# Mutating a nanobody against a Sphingomonas rhodanese domain-containing protein

The target is a rhodanese domain-containing protein from Sphingomonas: MERFEQDVAEMAGLGTAPIEFVAREAGSHPETIDTPALPPRVMAALMAHRLEFEIDVCDLFDAQLRGKAPPLIDARIGRAFRAAHIAGAVHMDADSISSDTLRLLPAAPYIAVYGSDAQRLDAVRVSHEIAKLGFAVKIVNGGFAAWTEQGFPVAQSSAPTHRIAAL

The starting nanobody, numbered sequentially along its chain: QVQLVESGGGLVRPGGSLRLSCAASGSTENILAMGWYRQAPGKQRELVARITNWGRTDYADSVKGRFTISRDNAKNAVYLQMNSLKPEDTAVYYCNAVSAYGGKREYWGQGTQVTVSS

This is the structural model for those sequences.
Amino acid sequence: MERFEQDVAEMAGLGTAPIEFVAREAGSHPETIDTPALPPRVMAALMAHRLEFEIDVCDLFDAQLRGKAPPLIDARIGRAFRAAHIAGAVHMDADSISSDTLRLLPAAPYIAVYGSDAQRLDAVRVSHEIAKLGFAVKIVNGGFAAWTEQGFPVAQSSAPTHRIAAL
Amino acid sequence: QVQLVESGGGLVRPGGSLRLSCAASGSTENILAMGWYRQAPGKQRELVARITNWGRTDYADSVKGRFTISRDNAKNAVYLQMNSLKPEDTAVYYCNAVSAYGGKREYWGQGTQVTVSS
Repeated sequence: MERFEQDVAEMAGLGTAPIEFVAREAGSHPETIDTPALPPRVMAALMAHRLEFEIDVCDLFDAQLRGKAPPLIDARIGRAFRAAHIAGAVHMDADSISSDTLRLLPAAPYIAVYGSDAQRLDAVRVSHEIAKLGFAVKIVNGGFAAWTEQGFPVAQSSAPTHRIAAL
Repeated sequence: QVQLVESGGGLVRPGGSLRLSCAASGSTENILAMGWYRQAPGKQRELVARITNWGRTDYADSVKGRFTISRDNAKNAVYLQMNSLKPEDTAVYYCNAVSAYGGKREYWGQGTQVTVSS
């Protein structure tokens, strides 16, 4: 039984004062400032495990320089990828994840996924699909925004082929 | 959304060589692998060779040691060098691209004829 699984089981057993979440209305969610917080012990366990599944853009860049970088997935929209992306990344949104496509990636201890920034869940959604298929995955903390904030190099894709314009 | 343009087919004597080329255009950001399939008359289409964006190759047993696939990721192109051609290599050769778009999508060229005959 993994430590995370034990922590989740302990959280389930610590329901002496269970948190009751407000039922959400169809088509909307309560504002996040108004929803009940998780119990402190639950949050501490979740944050401890979060520290184990994220990687930092500086460490990713260092791994690339050493030729040890994991396979890298860009979870953003295709337009964003074409404009600029981390070198070596392949674009896959959540609908693009399948066992057949993941097996085409280089063998590695885990797949790294990055999204737009710290605020969007694009990397989380893609990583969830990867993990459900039994592949090890980590999320690049702060996504593409953090990468560019550090000034690390980017690549871009060729523009889609157009009709041959008489140029 | 992805267009594949093939070239390089033709007629050659047994033992000869040909080089096939295929370039991808359009929405190429999701392409994970490109390669070649062939179909002889009355037979099912079969994989000949495939190369991933990262350089891993797969070959049909019948072509190992005779055919070599290579790629140019900057041009989104693949090449198939076919040496020591045999009459059983006669087929229509189709370029294929595997895309992650929509879970998995495959794109096909129109095919190019390779004929090995004495």

All structures and changes in binding are computed, and none has been confirmed by measurement.

## Round 1: Asn30Gly/Arg50Lys/Ser99Ala

The predicted verdict on this variant is detrimental. Asn30 in CDR1 hydrogen-bonds to target His91, while the binder's Arg50 and Ser99 only graze the surface. The variant cannot be placed reliably, so the lost amide is only a plausible cause. The starting design remains the incumbent.

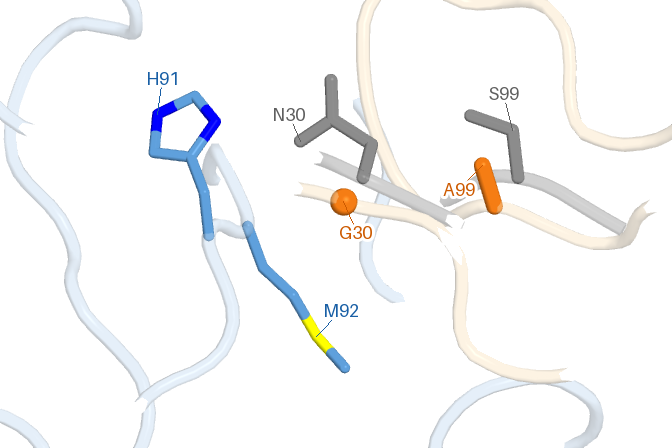
Asn30Gly/Ser99Ala beside target His91 and Met92, with old side chains gray, new ones orange and target residues blue. Each close-up shows one of several predicted models, with close polar atoms joined by dashes; the discussion ignores those that don't recur across predictions.

## Round 2: Val98Ile/Ala100Phe/Lys104Leu

These CDR3 mutations yield a binder predicted to grip less firmly than the incumbent. Beforehand, Val98 rests on target Leu104, Ala100 on target Met92 and Thr101, and Lys104 on target Asp100 and Thr101. Phenylalanine may be too large for alanine's niche, but no dependable pose emerges to show it.

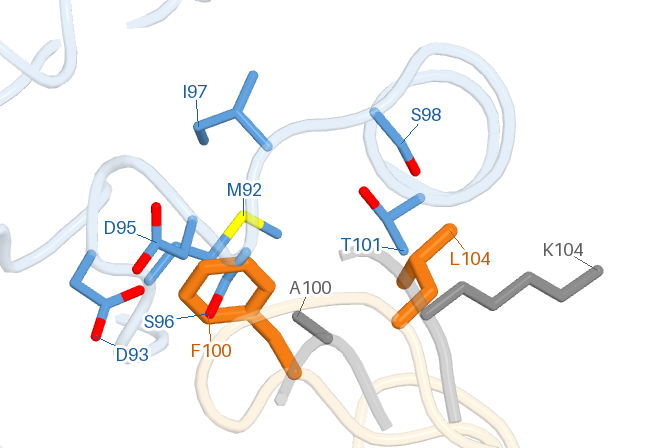
Ala100Phe/Lys104Leu laid onto the earlier design's pose, near target Met92, Ser96 and Thr101.

## Round 3: Asn30Ile/Ser99Ala

Once this pair is introduced, the nanobody becomes a weaker binder in the prediction. Its position on the target is uncertain, but isoleucine cannot supply asparagine's side-chain hydrogen bonds to target His91. Ser99Ala also appears in round 1, so it could share the blame.

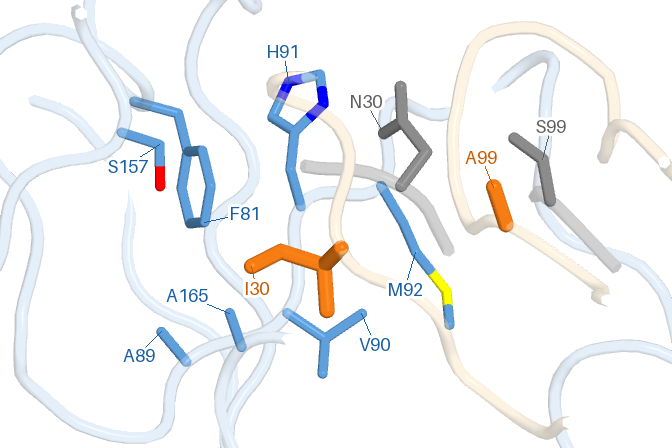
Asn30Ile/Ser99Ala with target Phe81, Val90, His91 and Met92.

## Round 4: Ala100Thr

For this variant, the predicted affinity improves greatly. Threonine keeps alanine's contacts with target Met92 and Thr101, lies against target Ser96 and adds a hydrogen bond to the backbone of target His91. A small side chain with a hydroxyl seems well suited to a niche lined partly by backbone.

The binder also resettles: Glu29 leaves target Phe81 and His91 for Ser157, and Asn30 trades one hydrogen bond for packing against target Val90 and His91. This variant becomes the incumbent.

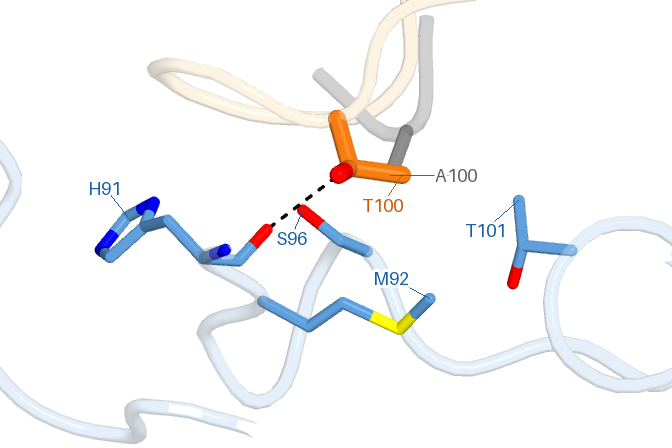
Ala100Thr among target His91, Met92, Ser96 and Thr101.

## Round 5: Leu32Tyr/Tyr101Phe

Modelled binding trails far behind the incumbent's. Leu32 sits on target Val90 and Leu104, while Tyr101 lies against target Gly78, Phe81 and Arg82, hydrogen-bonding to Gly78 and Arg82. With no trustworthy pose, crowding at position 32 cannot be separated from the loss of the hydroxyl at 101.

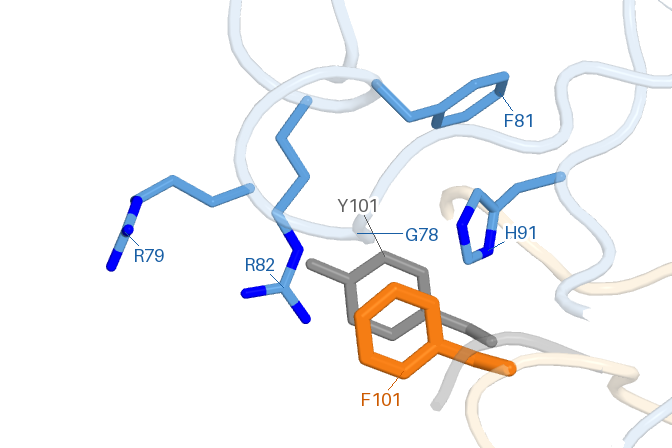
Tyr101Phe beside target Gly78, Phe81 and Arg82.

## Round 6: Trp54Tyr/Lys104Pro

Against the incumbent, this pair is predicted to be far worse. Trp54 in CDR2 covers target Val90, Leu104, Leu105 and Pro106, and Lys104 forms a salt bridge with target Asp100. The new contacts are uncertain, but tyrosine offers less hydrophobic surface, and proline removes the charge and may distort CDR3.

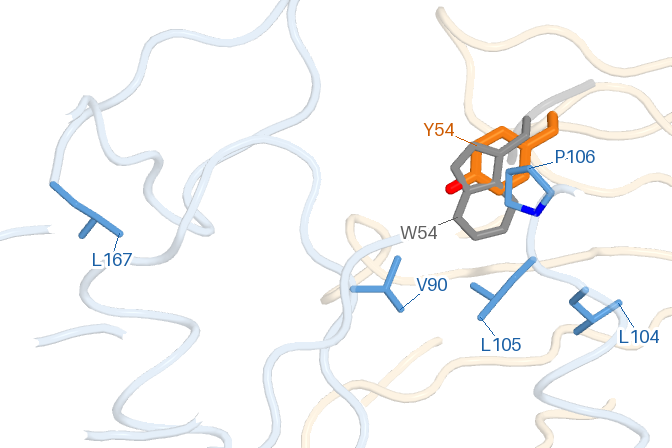
Trp54Tyr with target Val90, Leu104, Leu105 and Pro106.

## Round 7: Leu32Met/Ala33Gly

The computed verdict is strongly detrimental. Both original CDR1 residues touch target Leu104, and Leu32 also reaches target Val90. A flexible methionine next to a glycine may loosen this hydrophobic fit, although the variant has no reliable pose to inspect.

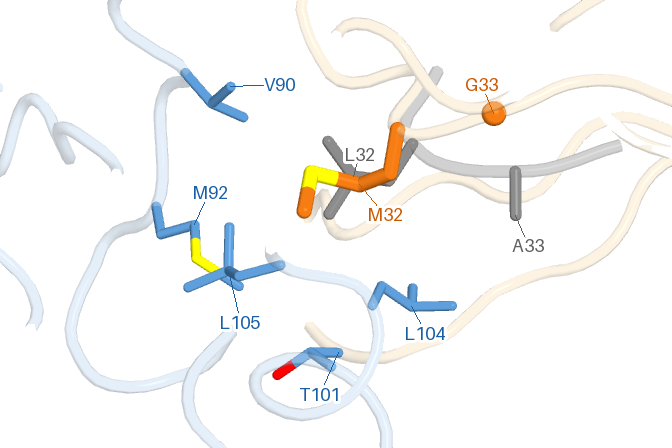
Leu32Met/Ala33Gly near target Val90, Met92 and Leu104.

## Round 8: Thr28Trp/Asn30Ala

This pair yields a binder expected to hold the target less firmly. Thr28 has no lasting contact, and tryptophan merely brushes target Ser158. Alanine gives up Asn30's packing and its hydrogen bond to the backbone of target His91. The binder shifts and Leu32 gains target Met92 and Thr101, apparently too little to compensate.

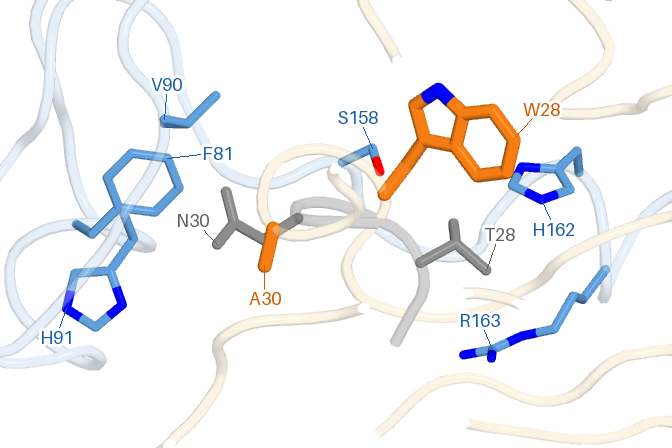
Thr28Trp/Asn30Ala with target Val90, His91 and Ser158.

## Round 9: Asn53Arg/Tyr101Phe

With these mutations, the nanobody becomes a tighter binder in the prediction. Phe101 loses tyrosine's hydrogen bonds but keeps its packing against target Gly78, Phe81 and Arg82, and adds His91. In CDR2, Arg53 lightly touches target Ala89 and Val90, where asparagine made no lasting contact.

Neither mutation can take sole credit. Still, the hydroxyl looks dispensable, which points to Leu32Tyr as the likelier problem in round 5. Both mutations join Ala100Thr in the incumbent.

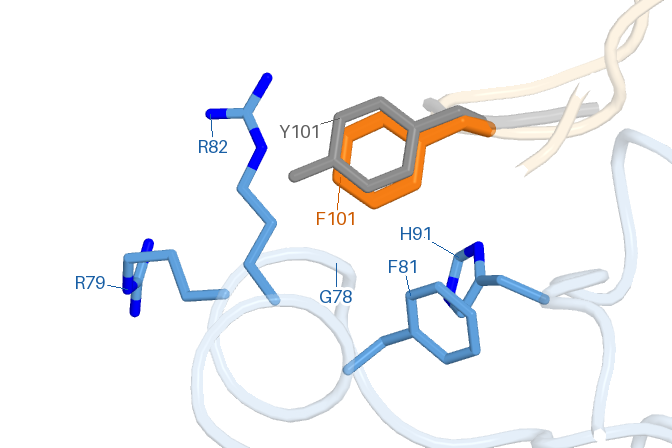
Tyr101Phe against target Gly78, Phe81, Arg82 and His91.

## Round 10: Asn30Gly/Gly102Ser

For this variant, the predicted affinity declines. Ser102 in CDR3 skims target His91 and Asp93 just as glycine does. Gly30, however, loses hold of target Val90 and His91, and the binder moves. The missing asparagine is the likelier cause, in line with rounds 1, 3 and 8.

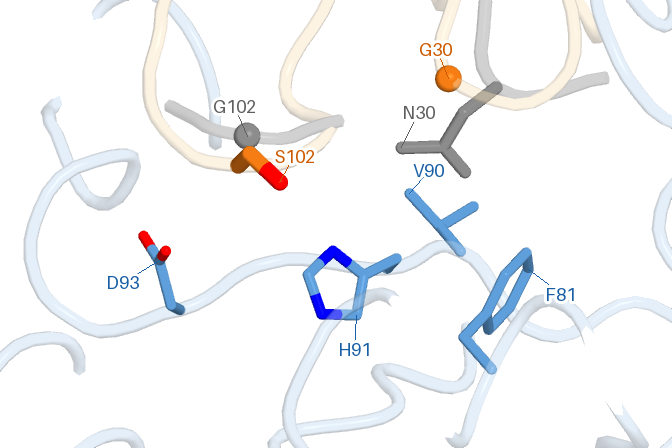
Asn30Gly/Gly102Ser near target Val90, His91 and Asp93.

## Round 11: Trp54Ala

Computed binding falls far short of the incumbent's. Alanine retains only target Pro106, losing Val90, Leu104 and Leu105, and a new hydrogen bond from Glu29 to target Ser157 does not make up for it. This single mutation isolates Trp54, whose broad ring probably matters because it buries the hydrophobic patch.

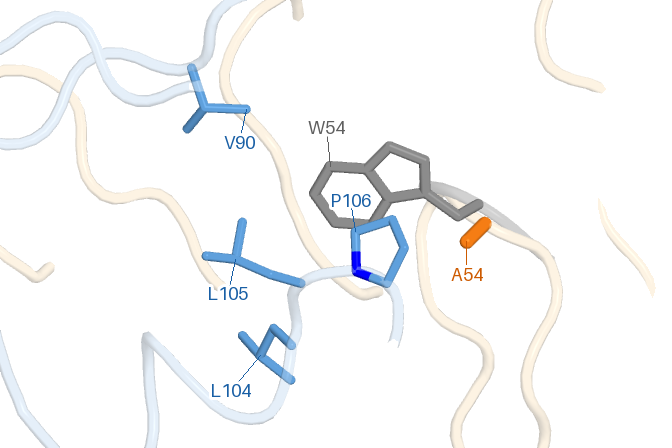
Trp54Ala over target Val90, Leu104, Leu105 and Pro106.

## Round 12: Arg50Ser/Thr52Ala/Thr100Tyr

Compared with the incumbent, the prediction is far worse. Arg50 and Thr52 in CDR2 make only glancing contact with target Leu104, whereas Thr100 fills the niche by target Met92. The variant cannot be placed with confidence, but tyrosine plausibly overfills that niche, as suspected for phenylalanine in round 2.

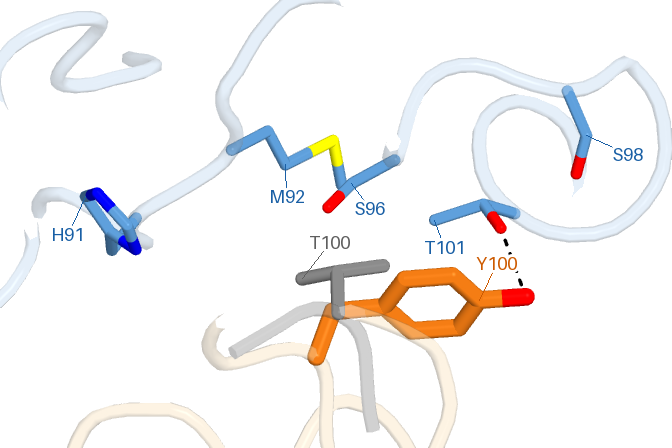
Thr100Tyr among target His91, Met92, Ser96 and Thr101.

## Round 13: Ile31Leu/Val98Ile/Gly102Glu

The predicted verdict on this trio is beneficial. Where glycine hardly engages, Glu102 rests against target Gly78 and hydrogen-bonds through its own backbone to target His91. Ile98 keeps valine's contact with target Leu104, and position 31 has no steady contact either way. Glu102 is the most visible change, though its share is not isolated. All three are carried into the incumbent.

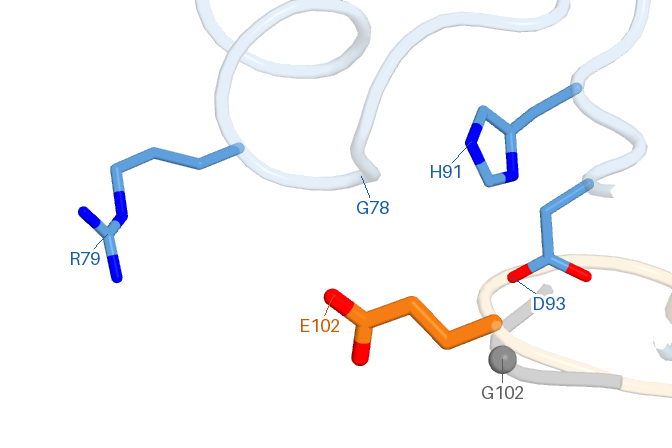
Gly102Glu beside target Gly78, Arg79, His91 and Asp93.

## Round 14: Gly26Lys/Glu102Asn

These mutations yield a binder predicted to grip far less firmly. Position 26 in CDR1 makes no lasting contact before or after. Asn102 reduces glutamate's packing and backbone hydrogen bond to faint touches, and Glu29 loses target Ser157. Although Arg53 and Arg56 gain some packing, the result suggests that glutamate's length or charge is useful.

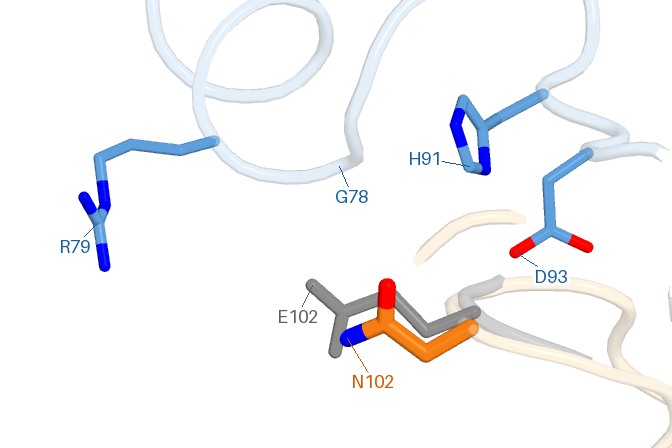
Glu102Asn beside target Gly78, Arg79, His91 and Asp93.

## Round 15: Gly26Thr/Ser27Tyr/Phe101Gln

Once these are introduced, the modelled nanobody becomes a much weaker binder. Thr26 stays clear of the target, and Tyr27 gains target Ser158. Gln101 keeps only target Phe81, losing Gly78, Arg82 and His91, and Glu29's salt bridge to target Arg82 disappears. A flexible amide seems a poor substitute for a flat ring here.

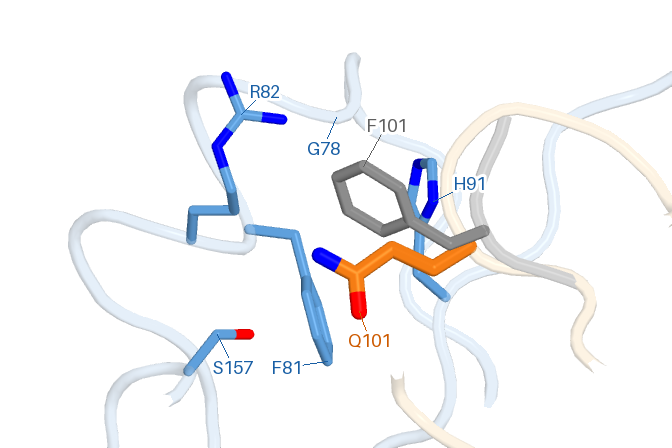
Phe101Gln with target Gly78, Phe81, Arg82 and His91.

## Round 16: Glu29His/Leu32Met/Thr100Leu

For this variant, the expected affinity declines sharply. His29 bonds to target Ser157 but loses the salt bridge to target Arg82, which Glu102 takes over. Met32 keeps leucine's partners, while Leu100 loses target Ser96 and the hydrogen bond to target His91. The binder shifts, pulling Ala33 and Ile98 off target Leu104. Losing threonine's hydroxyl plausibly hurts, but any of the three mutations could contribute.

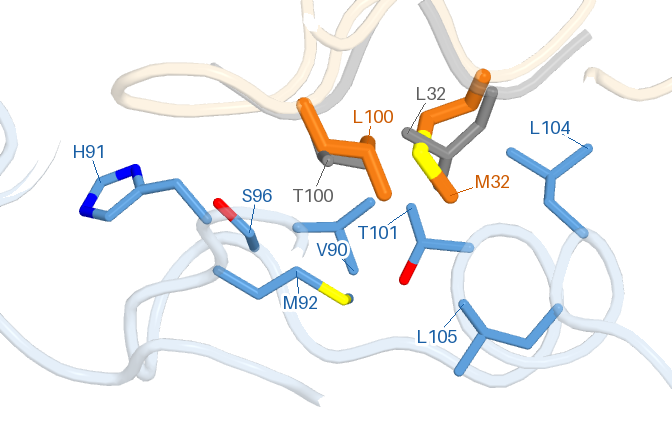
Leu32Met/Thr100Leu near target Val90, His91, Met92 and Leu104.

## Round 17: Arg53Gly

Predicted binding trails the incumbent's. In the incumbent, Arg53 hydrogen-bonds to the backbone of target Ala89. Glycine loses that contact and the binder shifts, suggesting that arginine's reach helps to seat CDR2, or that glycine makes the loop too flexible.

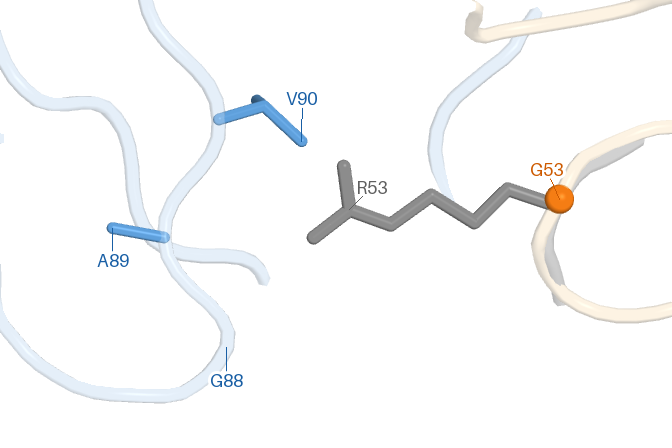
Arg53Gly beside target Gly88, Ala89 and Val90.

## The resulting design

The best design comes from round 13. It carries Ile31Leu/Asn53Arg/Val98Ile/Ala100Thr/Tyr101Phe/Gly102Glu, has a confidently modelled interface and is predicted to bind far better than the starting nanobody.

Its sequence: QVQLVESGGGLVRPGGSLRLSCAASGSTENLLAMGWYRQAPGKQRELVARITRWGRTDYADSVKGRFTISRDNAKNAVYLQMNSLKPEDTAVYYCNAISTFEGKREYWGQGTQVTVSS

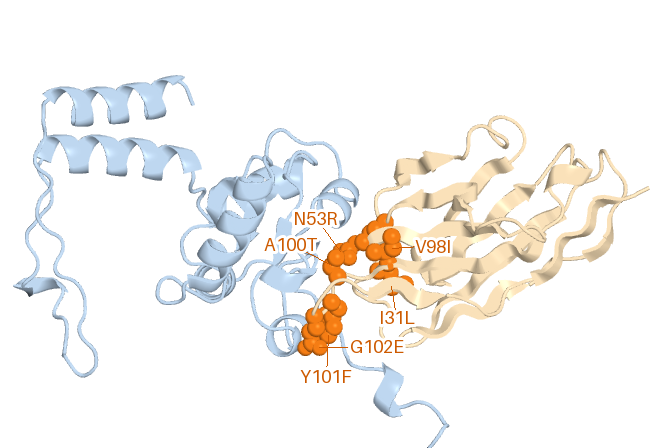
The whole final complex, with the target pale blue, the binder pale orange and side chains that differ from the start as orange spheres.

## What this target wants

On the hydrophobic patch of target Val90, Leu104, Leu105 and Pro106, the predictions favor a broad tryptophan at binder position 54, supported by aliphatic Leu32, Ala33 and Ile98. Beside target Phe81 and Arg82, they favor an aromatic ring at binder position 101, with no apparent need for a hydroxyl.

Along the target's Ala89 to Met92 loop, they favor side chains that can hydrogen-bond to backbone: Asn30, Arg53 and especially the small Thr100. The best design also places Glu102 against target Gly78 and pairs Glu29 with target Arg82.

The predictions argue most directly against stripping down Trp54 or Arg53. On the weaker evidence of combined mutations, they also discourage replacing Asn30 or Leu32, putting a bulky residue at 100, removing the ring at 101 and exchanging Glu102 for a shorter, neutral side chain.